Biochemist: The target is bacterial 6-carboxy-5,6,7,8-tetrahydropterin synthase.

Target sequence: MFAKDLHKTKLGDVRYTITQSFTFDASHNLRPEDFAYLKEPGSKIFDDLFKCFSNHGHTYKLDIAWEGFPTDEKPMIYPFGFLKKFAKELVACCDHRNLNEVFPWPTTLENLANWFFKRLLIYESEKIRLKSVELREGENNRVKVEKI

Starting minibinder sequence: MTRLELLKEVGEKFKNTPGVPAPYFESPYENLEEFLKSKGFTDEEIAAAQKIVKGMKTIDAQYDFTLELKQRLQ

Here is the predicted structure of the unmutated complex.
């Protein structure tokens, strides 16, 4: 009764998020033809991408957020070892690879983050829900995909 | 529809899904097996599902097949 009420008081207007982080190193380039829509008179946007059109590398950081609720009977939402296992093979697809050889589509942060999000959906259950995937390249650029 | 007919239908839907070439990934295969057991599938029905997923040419196909089955069999 007491331990049960303790978890209920924490479950008022709160959410529990479990975050797992992974790092991988990969090369890629963007293809100019995929970004022709950015070519507009007076705009520098397309021209500012010129460095991205040559092969280059990043250290990527992948943050996967899962949501769940602990109970008195099940005080761990989900074992971290299993959550790590869910992403391990997906990360290995990318690590030390040229992403243009891995993926058939433009390797933007948006597309990569979306791919991780879509692949992780199979691991959702009554215990955990996939809340978000955030993918960072270098230190300054990141994209987060969240469930609506 | 029988379980075997469902597996075949979903397999045909995703067999040509483009993506990462998949020799064999364990995670979608193990996840699917556990799920189908929980839904009362027989060993023969599970083996049929495993044959389909192992025949997928991309991991994207394997994952999409698994997800579709989980959604339809909730």
């Amino acid at each position: 009764m007491f331990a049960k009420d303790l978890h209920k008081t924490k479950l008022g207007d709160v959410r529990y998020t479990i975050t797992q982080s992974f790092t991988f190193d990969a090369s890629h380039n963007l293809r100019p033809e995929d970004f022709a829509y950015l070519k507009e008179p007076g705009s520098k946007i397309f021209d500012d991408l010129f460095k991205c059109f040559s092969n280059h590398g990043h250290t990527y950081k992948l943050d996967i957020a899962w949501e769940g609720f602990p109970t008195d009977e099940k005080p761990m939402i989900y074992p971290f070892g299993f959550l790590k296992k869910f992403a391990k093979e997906l990360v290995a697809c990318c690590d030390h690879r040229n992403l243009n050889e891995v993926f058939p589509w433009p390797t933007t942060l948006e597309n990569l983050a979306n791919w991780f999000f879509k692949r992780l959906l199979i691991y959702e259950s009554e215990k955990i829900r996939l809340k978000s995937v955030e993918l960072r390249e270098g230190e300054n650029n990141r994209v987060k995909v969240e469930k609506i | 529809m029988t379980r075997l007919e469902l597996l075949k239908e979903v397999g045909e839907k995703f067999k040509n899904t483009p993506g990462v070439p998949a020799p064999y990934f364990e995670s979608p295969y193990e996840n699917l097996e556990e799920f189908l057991k929980s839904k009362g599938f027989t060993d023969e029905e599970i083996a049929a599902a495993q044959k389909i997923v192992k025949g997928m040419k991309t991991i994207d196909a394997q994952y999409d097949f698994t997800l579709e089955l989980k959604q339809r069999l909730q």

All structures and binding outcomes here are computed predictions, untested by experiment.

The first round is F25K/N31A. Binder loop residue F25 rests against target E89 and C93, and N31, in helix 2, against target I122 and Y123. How does the variant compare with the start?

Structural biologist: It is predicted to bind comparably, so the start remains the working design. K25 loses C93 but still touches E89 and hydrogen-bonds to its backbone, while A31 keeps only Y123. New contacts, including binder S27 against target F86 and Y123, may offset the losses.

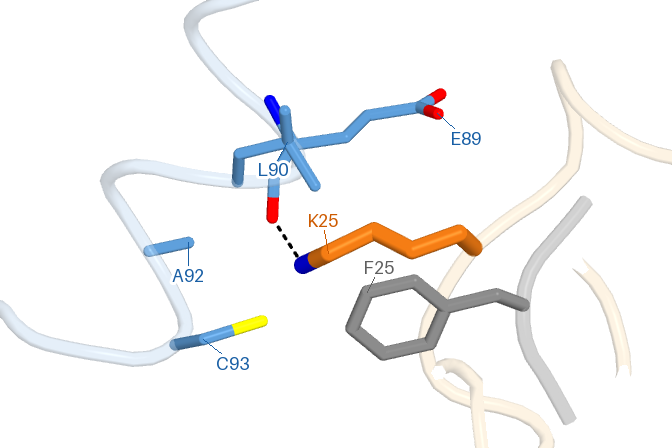
F25K beside target E89 and C93, with the old side chain gray, the new one orange and target residues blue. Here and below, any dashes link polar atoms that lie close in one sampled model; the text goes by what most predictions agree on, which may be fewer bonds.

Biochemist: Next is V20H/L67I. Binder loop residue V20 nestles among target C93, V102, F103 and W115, and L67, in helix 4, meets target L121 and I122. Does the modelled complex tighten or loosen?

Structural biologist: It loosens greatly, and the pair is dropped. No reliable bound arrangement emerges. A polar histidine may suit that hydrophobic patch poorly, but I can't separate its effect from that of L67I.

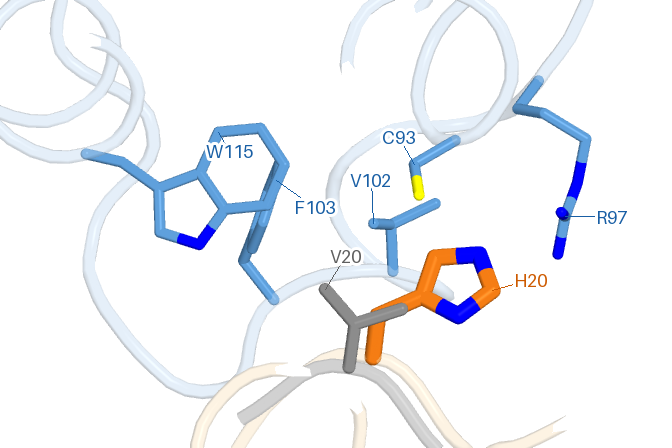
V20H among target C93, V102, F103 and W115.

Biochemist: What is the verdict on T66I, where the binder's helix 4 threonine touches target I122?

Structural biologist: Strongly beneficial in the prediction, so T66I enters the working design. I66 still touches I122, and exchanging a hydroxyl for more hydrocarbon probably matches that nonpolar side chain better. Elsewhere, binder E26 gains a salt bridge to target K85 and binder S27 meets target Y123, while binder N31 leaves I122.

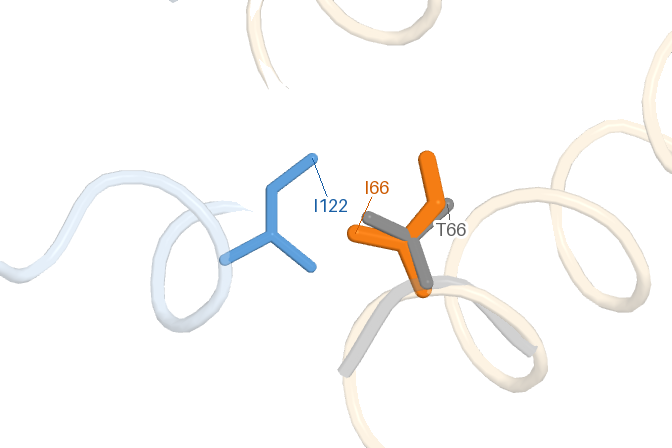
T66I next to target I122.

Biochemist: Would V20I/E30P leave binding unaffected? Binder V20 occupies that hydrophobic patch, and E30, in helix 2, forms a salt bridge with target K85.

Structural biologist: No, predicted binding drops sharply, and neither mutation is kept. The binder has no dependable placement. Isoleucine could crowd the patch, or proline, which removes the charge and a backbone hydrogen-bond donor, could disturb the helix.

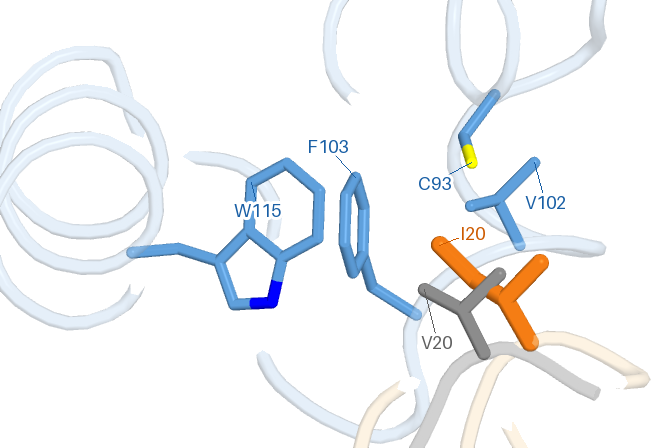
V20I with target C93, V102, F103 and W115.

Biochemist: L67Y replaces the binder leucine lying against target L121 and I122. How does it compare with the working design?

Structural biologist: It is predicted to bind worse, so leucine stays. Y67 reaches the same partners, but binder E26 loses its salt bridge to target K85, and binder S27 a hydrogen bond to target E89. The bulkier ring may shift how the binder sits.

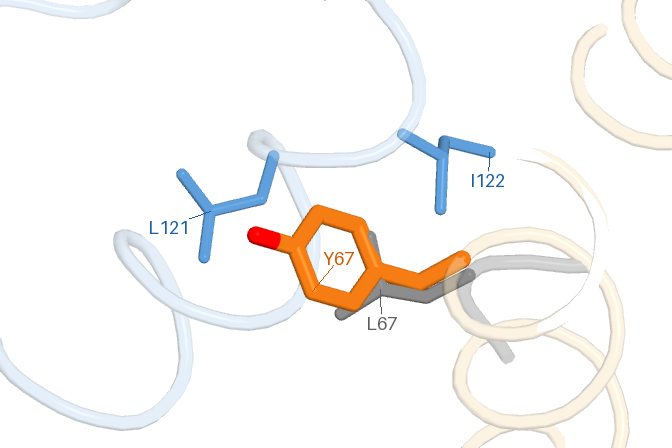
L67Y beside target L121 and I122.

Biochemist: In the model, does S27I/Y63F tighten or loosen the complex?

Structural biologist: Binder S27, in helix 2, touches target F86 and Y123 and hydrogen-bonds to E89. Binder Y63, in helix 4, lies against target L90, R119, I122 and Y123, hydrogen-bonding to the last. Changing both loosens the modelled complex greatly, so both revert. I27 makes no lasting contact, while F63 keeps its neighbours without the hydrogen bond. Losing the two hydroxyls plausibly costs polar anchoring, though their shares are unclear.

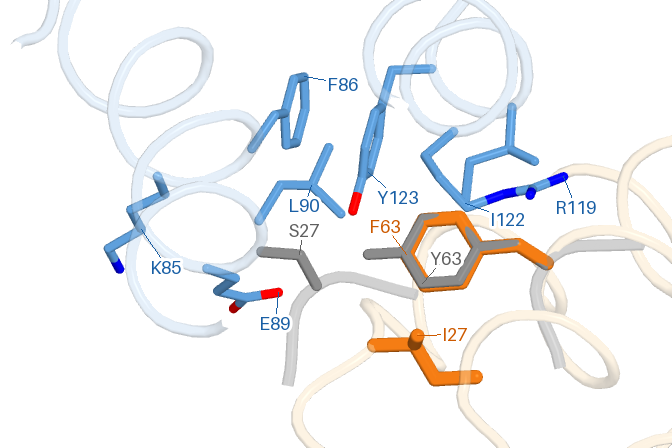
S27I/Y63F with target residues including F86, E89, L90, R119 and Y123.

Biochemist: And the verdict on P23M, at a binder loop position with no stable target contact?

Structural biologist: Beneficial, by prediction, and it is carried forward. M23 has no stable contact either. Binder S27 trades a hydrogen bond to target E89 for one to Y123, and binder V20 loses target C93. These contacts don't explain the gain, though removing proline might let the loop settle differently.

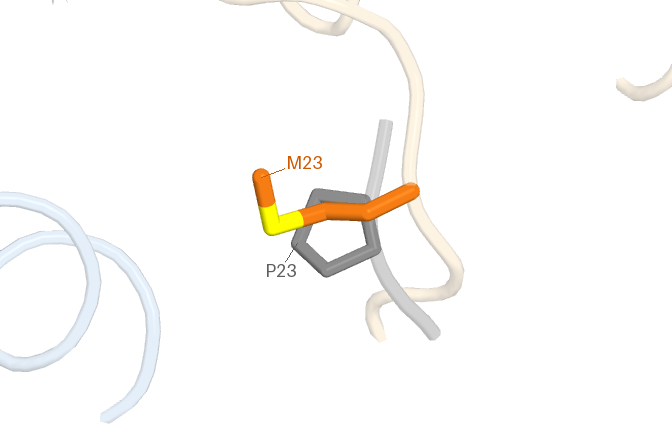
P23M, with no target residue near enough to draw.

Biochemist: Is binding indifferent to Y63R? In the working design, this binder tyrosine sits against target L90, R119 and I122.

Structural biologist: No, computed binding falls steeply, and tyrosine is retained. The model finds no convincing way to dock the variant. Arginine would bring positive charge into a largely nonpolar site beside target R119, which is probably unfavorable.

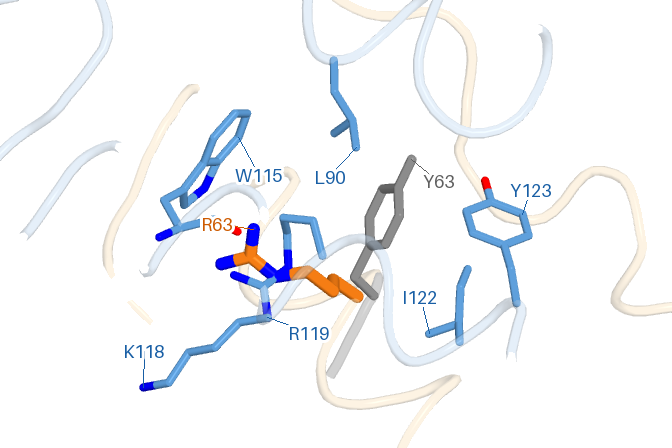
Y63R laid onto the earlier design's pose, near target L90, R119, I122 and Y123.

Biochemist: Take P21K/E30S. Binder loop residue P21 only grazes target V102, while binder E30 pairs with target K85. How does binding compare afterwards?

Structural biologist: It is predicted to be better, and both mutations join the working design. Neither new residue holds a steady contact, so the E30 salt bridge appears dispensable. Binder V20 regains target C93, and binder S27 touches target F86 and switches its hydrogen bond from Y123 back to E89. The benefit may be indirect, and neither mutation can be credited alone.

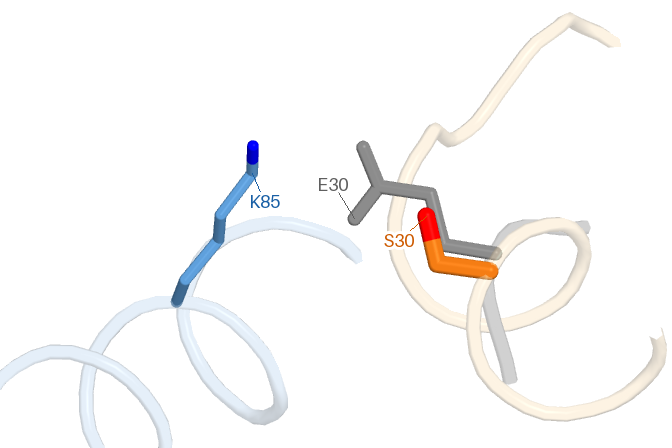
E30S near target K85.

Biochemist: Does F25V, replacing the binder ring that covers target E89 and C93, make the modelled complex tighter or looser?

Structural biologist: Looser, so F25 stays. Valine keeps the contact with E89 but loses C93, probably because it is too short to span both.

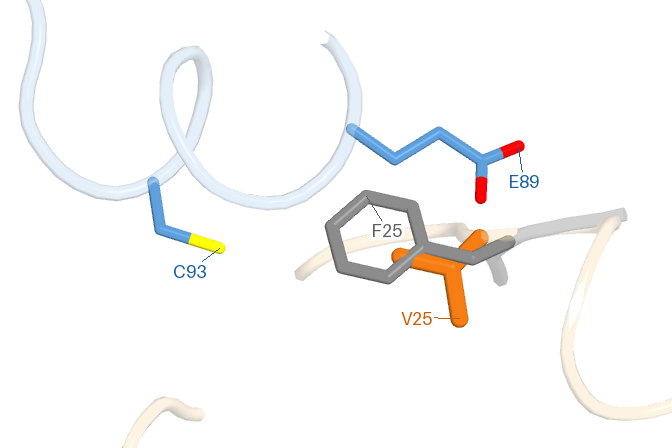
F25V beside target E89 and C93.

Biochemist: What is the verdict on S27I alone? The binder serine contacts target F86 and Y123 and hydrogen-bonds to E89.

Structural biologist: Detrimental in the prediction, and it is set aside. I27 fits against target K85, F86, E89 and Y123, but its hydrogen bonding is gone, as is the salt bridge from binder E26 to K85. Extra nonpolar contact apparently cannot replace what the small hydroxyl side chain provides.

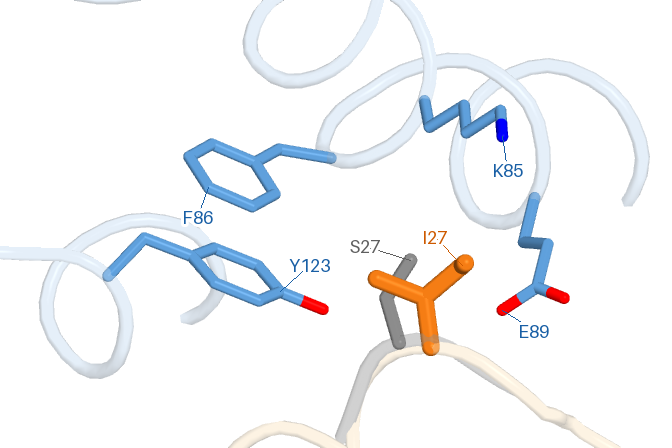
S27I among target K85, F86, E89 and Y123.

Biochemist: Would Y63K leave binding as it is? Binder Y63 now touches target L90, R119, I122 and Y123, with a hydrogen bond to Y123.

Structural biologist: No, predicted binding is far weaker, and the mutation is discarded. There is no trustworthy complex to inspect. As with arginine, the likely trouble is replacing a broad aromatic surface with a flexible, positive side chain next to target R119.

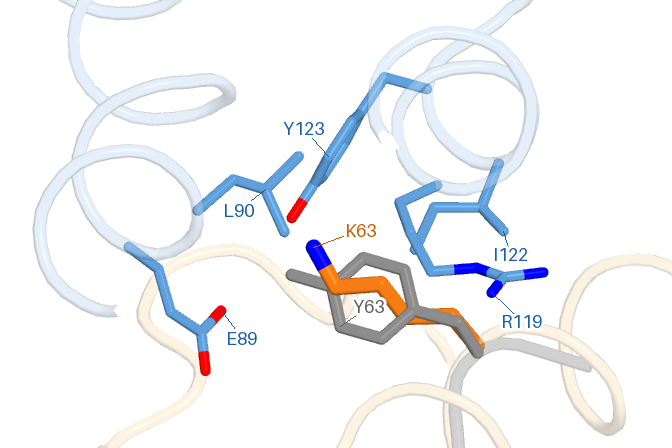
Y63K near target L90, R119, I122 and Y123.

Biochemist: E26P changes the binder's helix 2 glutamate, which has a salt bridge to target K85 and a backbone hydrogen bond with target E89. How does it compare?

Structural biologist: It is expected to bind about as well, and the working design is unchanged. P26 still touches K85 but loses both polar interactions. Proline's rigidity may compensate near the start of a helix, or those interactions may contribute little.

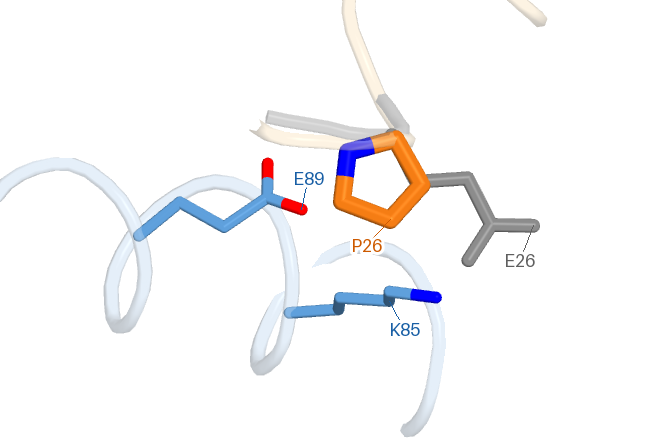
E26P beside target K85 and E89.

Biochemist: Does E26Y/S27E tighten or loosen the computed complex? Both binder residues hydrogen-bond with target E89; E26 also pairs with target K85, and S27 touches target F86 and Y123.

Structural biologist: It loosens it, and the pair is not adopted. Y26 keeps only the backbone bond. E27 touches K85 and Y123 but abandons F86 and E89, and binder Y63 loses Y123. Repulsion between E27 and target E89 is plausible, although Y26 could contribute too.

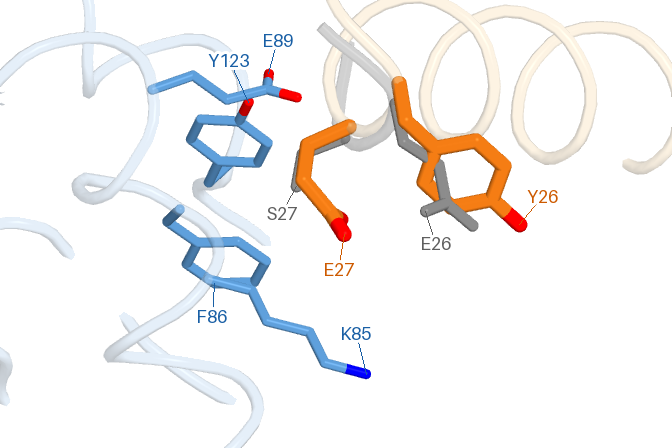
E26Y/S27E with target K85, F86, E89 and Y123.

Biochemist: Your verdict on K70R? This lysine in the binder's helix 4 hydrogen-bonds to the backbone of target I122.

Structural biologist: Neutral, as predicted binding goes, so lysine remains. R70 keeps that bond, adds one to the backbone of target E124 and leans on I122. Such bonds may add little because they replace interactions with water.

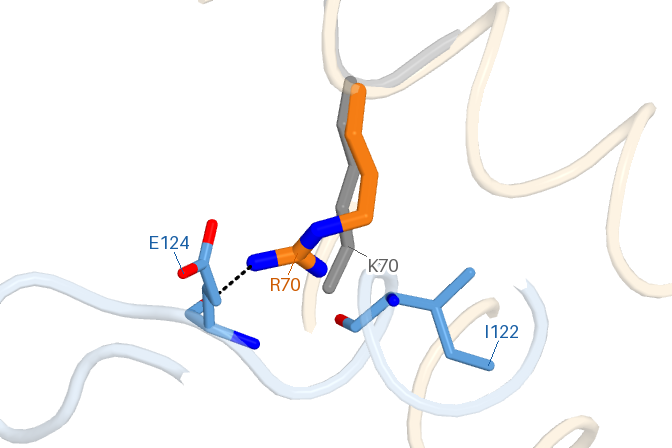
K70R near target I122 and E124.

Biochemist: Is it true that P28R would leave binding unaffected? This proline in the binder's helix 2 only brushes target E89, I122 and Y123.

Structural biologist: No, modelled binding drops a long way, and proline is kept. R28 brushes the same residues, and binder S27 even gains a hydrogen bond to Y123, so the contacts don't account for the loss. Proline may hold this part of the helix in shape.

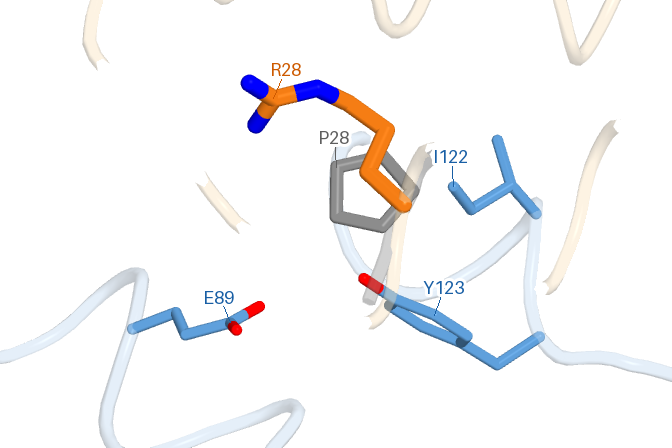
P28R beside target E89, I122 and Y123.

Biochemist: Which design comes out best overall?

Structural biologist: The one carrying P21K/P23M/E30S/T66I. It is predicted to bind far better than the start, and its interface is modelled with confidence.

Final sequence: MTRLELLKEVGEKFKNTPGVKAMYFESPYSNLEEFLKSKGFTDEEIAAAQKIVKGMKTIDAQYDFILELKQRLQ

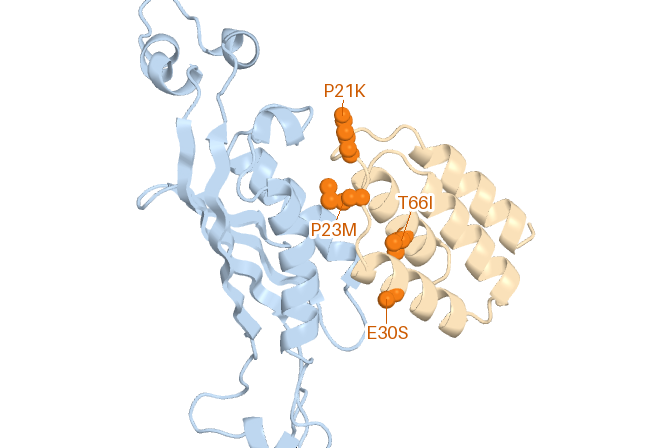
The whole final complex, with the target pale blue, the binder pale orange and side chains that differ from the start as orange spheres.

Biochemist: So what does this target want from a binder?

Structural biologist: The predictions favor nonpolar packing supported by well-placed polar groups. On binder helix 4, that means tyrosine at 63 against target L90, R119, I122 and Y123, isoleucine at 66 against target I122, and leucine at 67 against target L121 and I122. Binder I59 and D60 also meet target W115, and binder D60 and D64 pair with target R119, though these positions are untested.

In the binder loop, they favor keeping valine at 20 in the target's hydrophobic patch and a side chain with reach, such as phenylalanine, at 25. In helix 2, they favor a small hydrogen-bonding serine at 27, facing target E89, followed by proline at 28. The salt bridges from binder positions 26 and 30 look optional.

They argue against positive charge at binder position 63, isoleucine at 27, valine at 25, tyrosine at 67 and arginine at 28. Added contacts alone do not promise better predicted binding, and positions with little or no contact, such as 23 and 28, can still change it.